User: An arginine juts from a lysine- and arginine-rich loop of my target, the RQC P-site tRNA stabilizing factor from the Terrabacteria group.

The target is: MRLDKFLKVSRLIKRRTVANEVSDTGRVFVNGNPAKPAKQVKEGDVIRIEYANRAVTAKILKVPANNVSVQEAPTLYEIIE

My starting nanobody is: EVQLVESGGGLVQPGGSLRLSCAASGFTINTLTIIGWVRRAPGKGEELVARLDRFLDSTSYADSVKGRFTISADISKNTAYLQMNSLRVEDTAVYYCAKFPFTVDPDDNDIDHWGQGTLVTVSS

The predicted pose of the binder on its target:
């Protein structure tokens, strides 16, 4: 799955314009490397998002085939300190 | 199962104060928690009154309540609060505790759990 799609489906970044801007400005990292919106992600990948002078790091637990419910979205990842 | 239970509503005179409580269960209020208060008044729609975003370390309020209402949380009690001061008749509403799913960029449309509501009546 594309990085930008995973960010939206997981609701880690809800708005498409924010996801594109954050990824294009080098503020999203996959396994420690800056990643573009088209980067393919898989289970076990570690995503770091830098936003508003804060950061969150998540390990991908599941990559769904389609969109998921708002209740299921947080089950797709595990927050890492 | 996520549950939010509001308490502290009642009848109060204009100019008075109330503190609403929202006891959370099924999750722990932590540094990723986004929680708020929504009210529904007769003849009016829903209004997001206050939101506490612990990830961004920020609070926001509706213009109608700024300077009068304060949202907070007590982690040790797993409870959020809405302190309502200088109450006015137009604050009369059912107040709902609302949990927002974590996101770096939340908005008002993203409530994943609601409480049952507590009635606040401001009348002389």
């Amino acid at each position: 799955m594309r990085l930008d799609k995973f960010l939206k489906v997981s609701r880690l970044i809800k708005r498409r314009t924010v996801a594109n801007e954050v990824s294009d400005t080098g503020r999203v990292f996959v396994n420690g490397n800056p990643a573009k919106p088209a980067k393919q992600v898989k289970e076990g990948d570690v995503i770091r998002i830098e936003y508003a002078n804060r950061a969150v790091t998540a390990k991908i637990l599941k990559v769904p085939a389609n969109n998921v419910s708002v209740q299921e979205a947080p089950t797709l990842y595990e927050i890492i300190e | 199962e996520v549950q939010l239970v509001e308490s502290g509503g009642g009848l109060v005179q204009p100019g008075g104060s109330l503190r609403l409580s929202c006891a959370a269960s099924g999750f722990t209020i932590n540094t990723l928690t986004i929680i708020g208060w929504v009210r529904r008044a007769p003849g009016k729609g829903e209004e997001l009154v206050a939101r506490l975003d612990r990830f961004l370390d920020s609070t926001s309020y509706a213009d109608s309540v700024k300077g009068r209402f304060t949202i907070s949380a007590d982690i040790s009690k797993n409870t959020a609060y809405l302190q309502m001061n200088s109450l006015r008749v137009e604050d009369t509403a059912v107040y709902y505790c609302a949990k927002f799913p974590f996101t770096v960029d939340p908005d008002d449309n993203d409530i994943d759990h609601w409480g049952q509501g507590t009635l606040v009546t401001v009348s002389s």

How do they meet?

Model: That arginine, Arg15, pairs with Asp105 in the binder's CDR3, while CDR2 lies against the target's strands. Numbering is sequential along each chain, without an antibody scheme. Every structure and outcome here is computed, and none has experimental confirmation.

User: Would D105L disrupt binding to the target?

Model: Yes, predicted binding is badly disrupted. Binder Asp105 forms a salt bridge with target Arg15 and hydrogen bonds to the backbone of Lys14 and Arg15. Leucine can do neither, which probably explains why no reliable complex emerges.

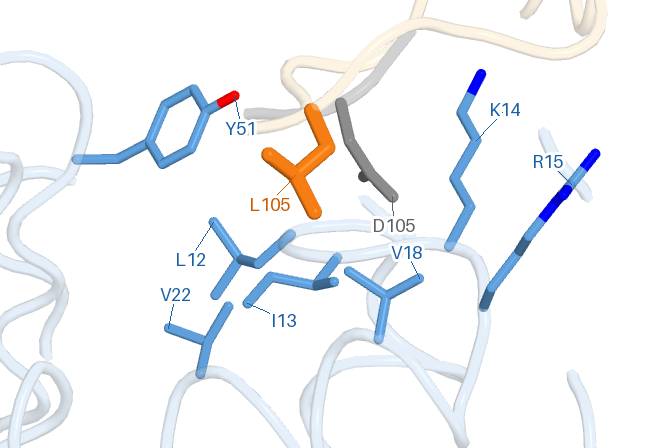
D105L, with the old side chain gray, the new one orange, and target residues including Lys14 and Arg15 blue. Only one of the repeated predictions is pictured each time, with dashes for its possible hydrogen bonds; the text counts only contacts that most of the models share.

User: How does the F102A variant bind compared with the running best?

Model: Far more weakly, by prediction. Phe102 in CDR3 rests on target Leu12 and Val56. Alanine likely leaves that hydrophobic patch uncovered, and the binder's placement becomes uncertain.

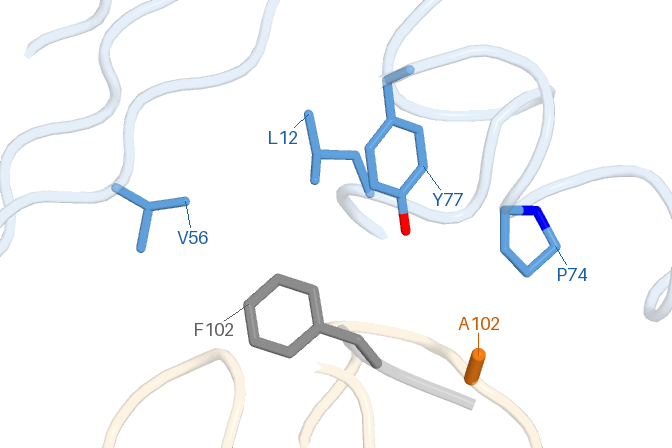
F102A beside target Leu12 and Val56.

User: Rank P101V against the running best: which binds more strongly?

Model: The variant is predicted stronger and becomes the running best. Pro101 in CDR3 touches target Val70; valine keeps that contact and adds Arg11, while binder Val104 gains target Ile49. A branched side chain may fill this space better.

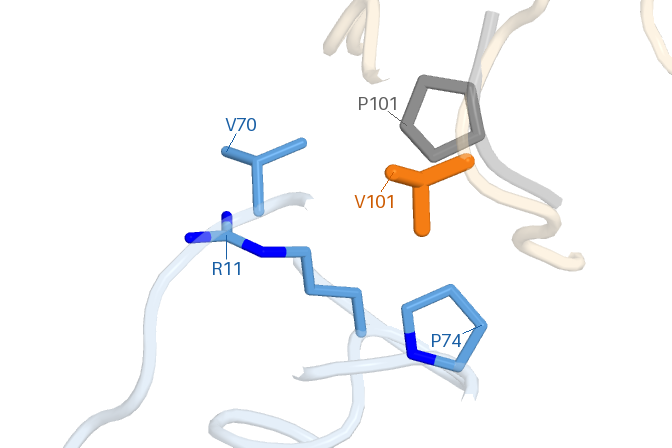
P101V beside target Arg11 and Val70.

User: Is binding diminished with L56Y and D112S together?

Model: No, modelled binding is enhanced, and both swaps carry forward. In CDR2, Leu56 only grazes the target, whereas tyrosine lies against its Ala52 and Arg54. In CDR3, Ser112 keeps a backbone hydrogen bond to target Gln71 and shifts its packing from there to Val70. This trial cannot apportion the credit.

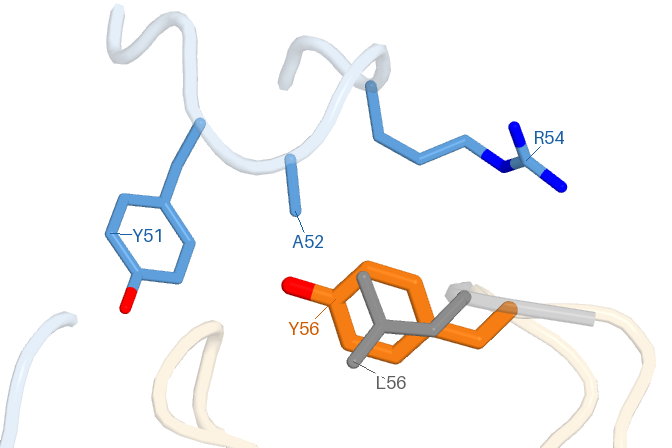
L56Y beside target Ala52 and Arg54.

User: Tell me whether F102I affects binding.

Model: It seems to: predicted binding weakens sharply, with no dependable bound arrangement. Isoleucine is hydrophobic, but presumably cannot replace the flat ring against target Leu12 and Val56.

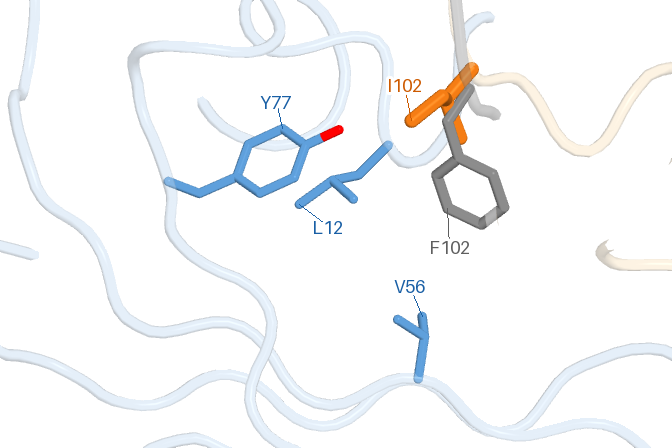
F102I laid onto the earlier design's pose, beside target Leu12 and Val56.

User: Would L32I with F55W be expected to raise or lower binding?

Model: Neither, most likely, so the running best stands. In CDR1, Ile32 keeps leucine's contact with target Ile79 but loses Val56. In CDR2, Trp55 covers target Arg54, Ala55 and Val56 as phenylalanine does. Binder Asp57 loses its salt bridge to target Arg54, with no evident net cost.

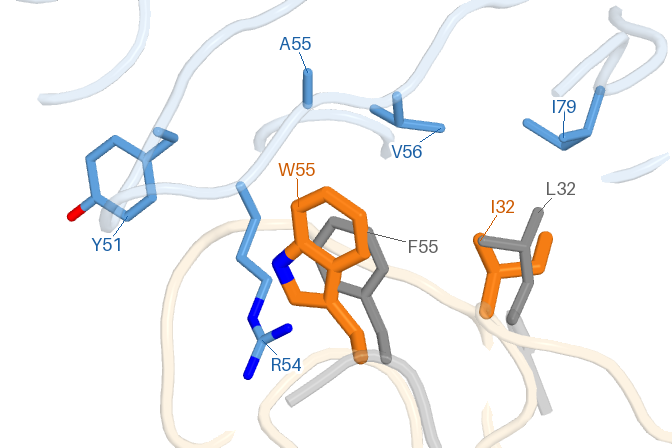
L32I and F55W beside target Arg54, Val56 and Ile79.

User: Would P106M disrupt binding?

Model: Yes, computed binding falls. Pro106 in CDR3 hardly meets the target. Methionine reaches target Lys14 and Arg15, but binder Thr103 loses hydrogen bonds to the backbone of target Arg11 and Leu12. Proline's rigidity may hold CDR3 in shape.

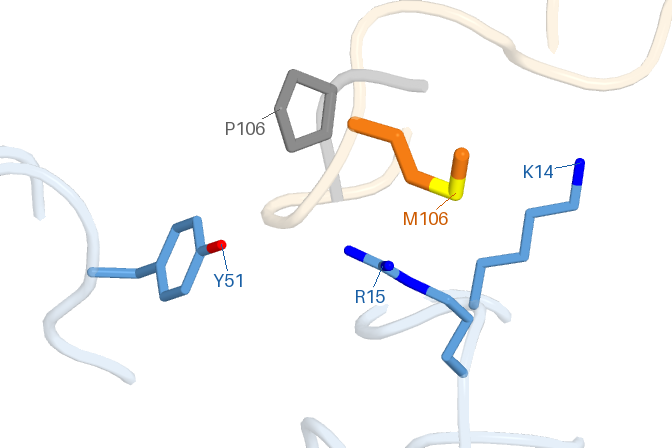
P106M beside target Lys14, Arg15 and Tyr51.

User: Describe how V101L with D107G binds compared with the running best.

Model: About equally in the prediction, so neither is kept. Binder Leu101 adds target Pro74 to valine's contacts, while glycine removes the salt bridge from binder Asp107 to target Arg15. The swaps could each be neutral, or could cancel.

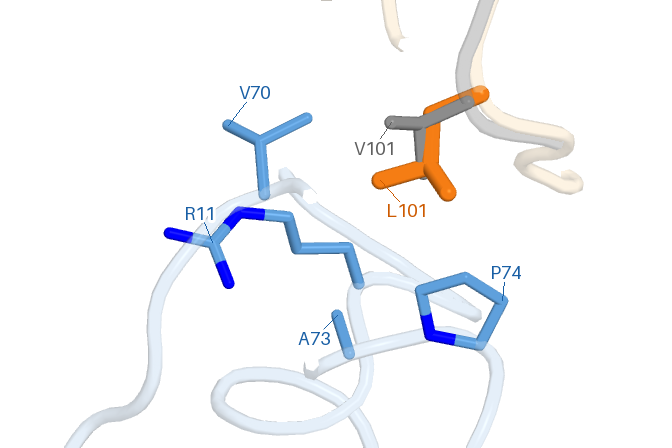
V101L beside target Arg11, Val70 and Pro74.

User: Which binds more strongly, F55D with Y56L or the running best?

Model: The running best, by a wide predicted margin; the variant cannot be placed reliably. These two CDR2 rings cover target Ala52 and Arg54 through Val56. Losing both probably strips away that packing, though neither swap can be blamed alone.

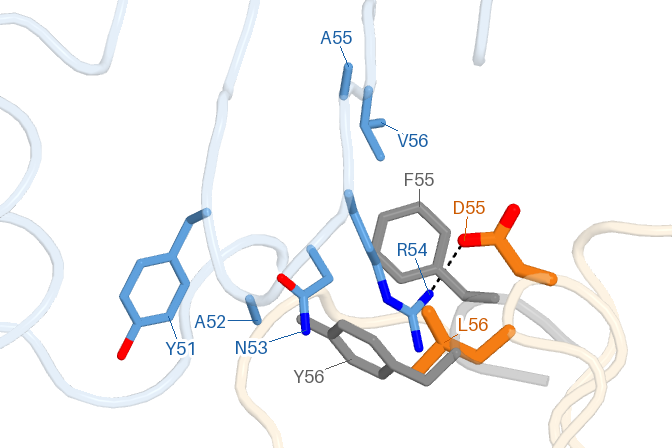
F55D and Y56L beside target Ala52, Arg54 and Val56.

User: Is binding diminished in the Y56I variant?

Model: Yes, predicted binding is diminished. Binder Tyr56 leans on target Ala52 and Arg54, whereas isoleucine just brushes Arg54. This suggests the ring's reach matters.

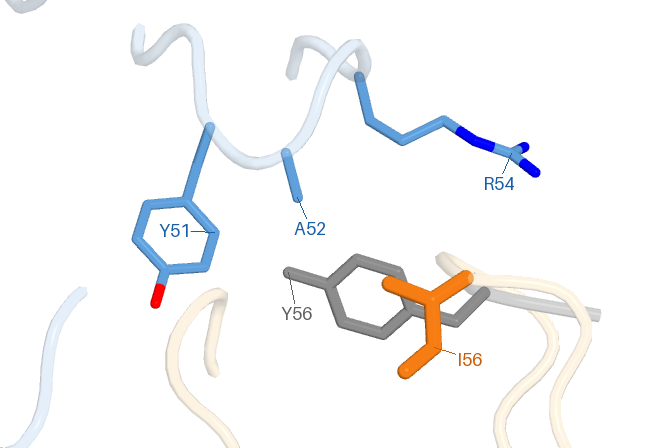
Y56I beside target Ala52 and Arg54.

User: Does F102L affect binding?

Model: It seems to: modelled binding weakens greatly, leaving no trustworthy complex. Leucine branches differently from isoleucine, yet apparently also fails to cover target Leu12 and Val56 as the ring does.

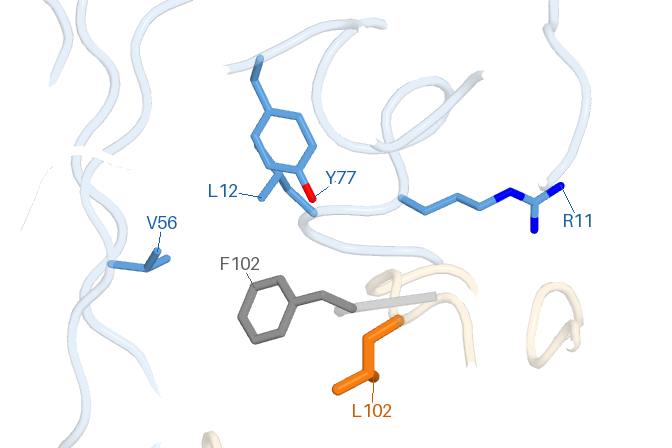
F102L laid onto the earlier design's pose, beside target Leu12 and Val56.

User: Would Y56A be expected to raise or lower binding?

Model: Lower it, and steeply, the prediction says. Alanine gives up target Ala52 and scarcely reaches Arg54, which also loses its backbone hydrogen bond with binder Phe55 and its salt bridge with binder Asp57. Tyrosine may steady this whole stretch of CDR2.

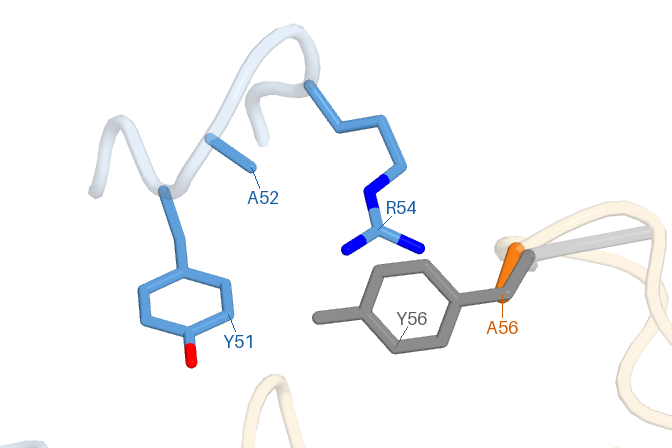
Y56A beside target Ala52 and Arg54.

User: Would L32F disrupt binding?

Model: No, it greatly enhances predicted binding and joins the running best. Phe32 in CDR1 keeps leucine's contacts with target Val56 and Ile79 and extends to Glu81. The broader ring plausibly covers this hydrophobic strand surface more fully.

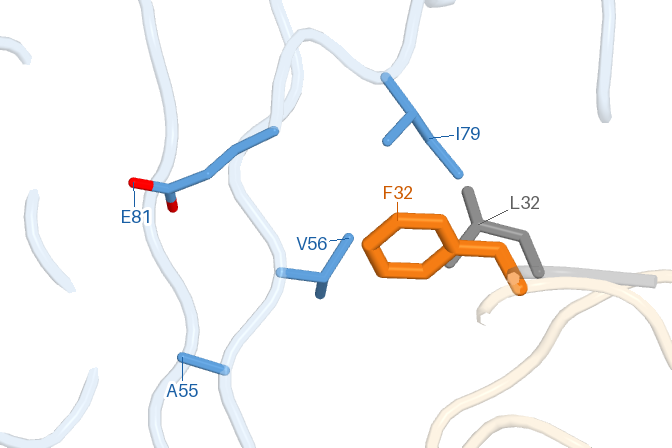
L32F beside target Val56, Ile79 and Glu81.

User: How does V104F bind compared with the running best?

Model: Much more weakly, as modelled. Val104 in CDR3 sits against target Ile13 and Ile49, with a backbone hydrogen bond to Leu12. Phenylalanine keeps these and adds target Tyr51, Arg54 and Val56. However, binder Asp105 loses packing on target Ile13 and Lys14, and binder Asp57 loses its salt bridge. The extra bulk may displace its neighbours.

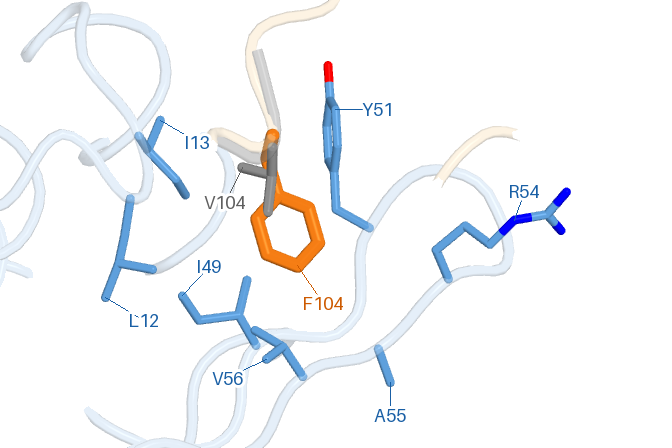
V104F beside target Ile13, Ile49 and Tyr51.

User: Rank V101F against the running best.

Model: The running best is predicted to bind far more strongly. Binder Val101 touches target Arg11, Val70 and Pro74; phenylalanine trades Arg11 for Gln71. The ring may be too large for a space that accepts valine or leucine.

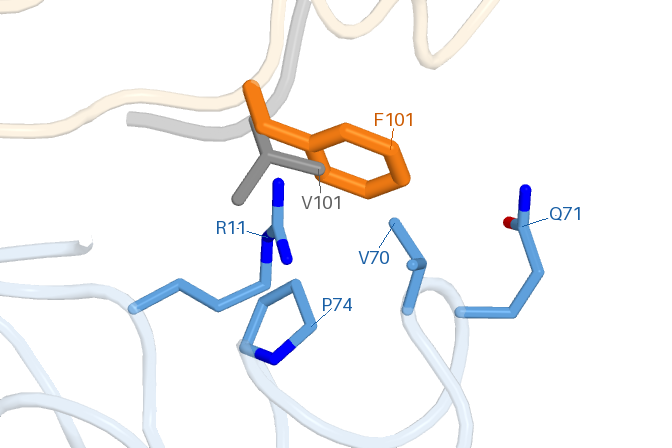
V101F beside target Arg11, Val70 and Gln71.

User: Is binding diminished with V101S and D110Y?

Model: Yes, computed binding is severely diminished, and no clear docking remains. Serine replaces a hydrophobic partner of target Val70 and Pro74, while tyrosine lacks the charge that links Asp110 in CDR3 to target Arg11 and Lys14. Either loss, or both, could be responsible.

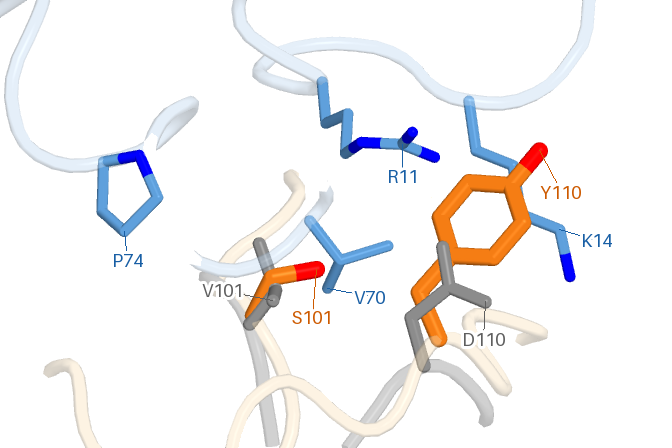
V101S and D110Y beside target Arg11, Lys14 and Val70.

User: Tell me whether D105E affects binding.

Model: It doesn't appear to in the prediction, so aspartate stays. Glutamate preserves the salt bridge with target Arg15 and the hydrogen bonds to the backbone of Lys14 and Arg15. Set beside D105L, this suggests the carboxylate matters more than its exact reach.

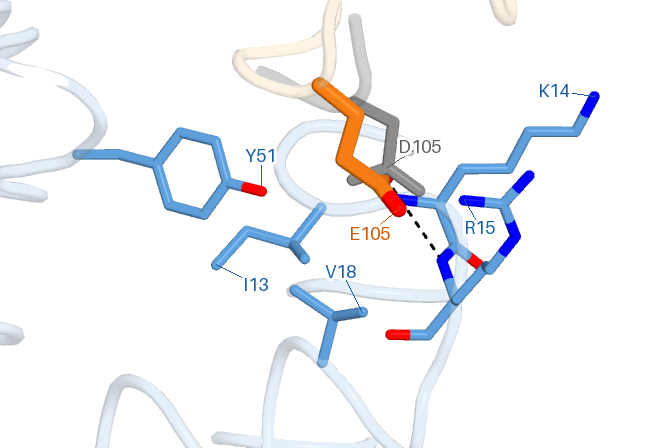
D105E beside target Lys14 and Arg15.

User: With binder Phe32 now present, would F102L be expected to raise or lower binding?

Model: It is expected to lower it greatly. Binder Phe102 now contacts target Leu12, Val56 and Ile79. Leucine only skims them, and binder Val101 loses target Val70. The CDR1 ring apparently cannot compensate.

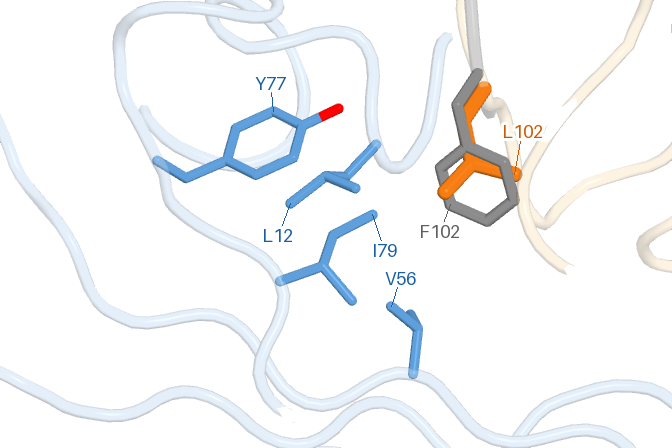
F102L beside target Leu12, Val56 and Ile79.

User: Which design ranks best overall?

Model: The one carrying L32F, L56Y, P101V and D112S, with a confidently modelled interface and predicted binding far above the start.

Its sequence is: EVQLVESGGGLVQPGGSLRLSCAASGFTINTFTIIGWVRRAPGKGEELVARLDRFYDSTSYADSVKGRFTISADISKNTAYLQMNSLRVEDTAVYYCAKFVFTVDPDDNDISHWGQGTLVTVSS

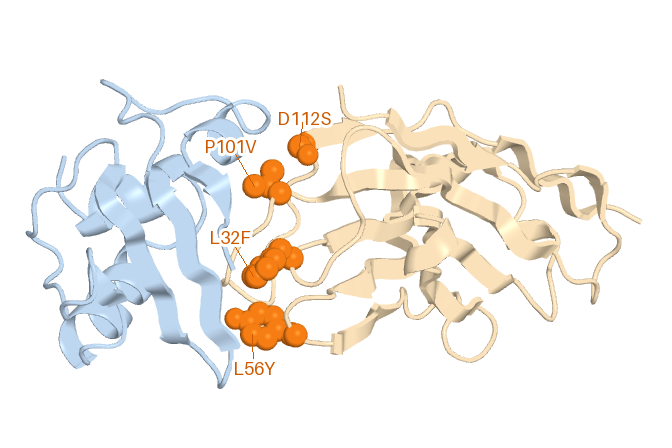
The whole complex, target pale blue and binder pale orange, with side chains that differ from the start as orange spheres.

User: What does this target want from a binder?

Model: The predictions favor aromatic rings over its strands and acids along its basic loop. Binder Phe102 and Phe32 share the hydrophobic surface around target Val56 and Ile79, while binder Phe55 and Tyr56 lie against target Arg54. Binder position 105 suits aspartate or glutamate facing target Arg15. Binder Thr103 hydrogen bonds to that loop's backbone, and Asp108 and Asp110 add salt bridges, though no trial isolates these three.

They also favor modest aliphatic side chains at binder positions 101 and 104, and proline at 106. They weigh against removing the ring at 102 or 56, making 105 hydrophobic, or putting phenylalanine at 101 or 104. A larger side chain can touch more of the target and still lower predicted binding when its neighbours lose their hold.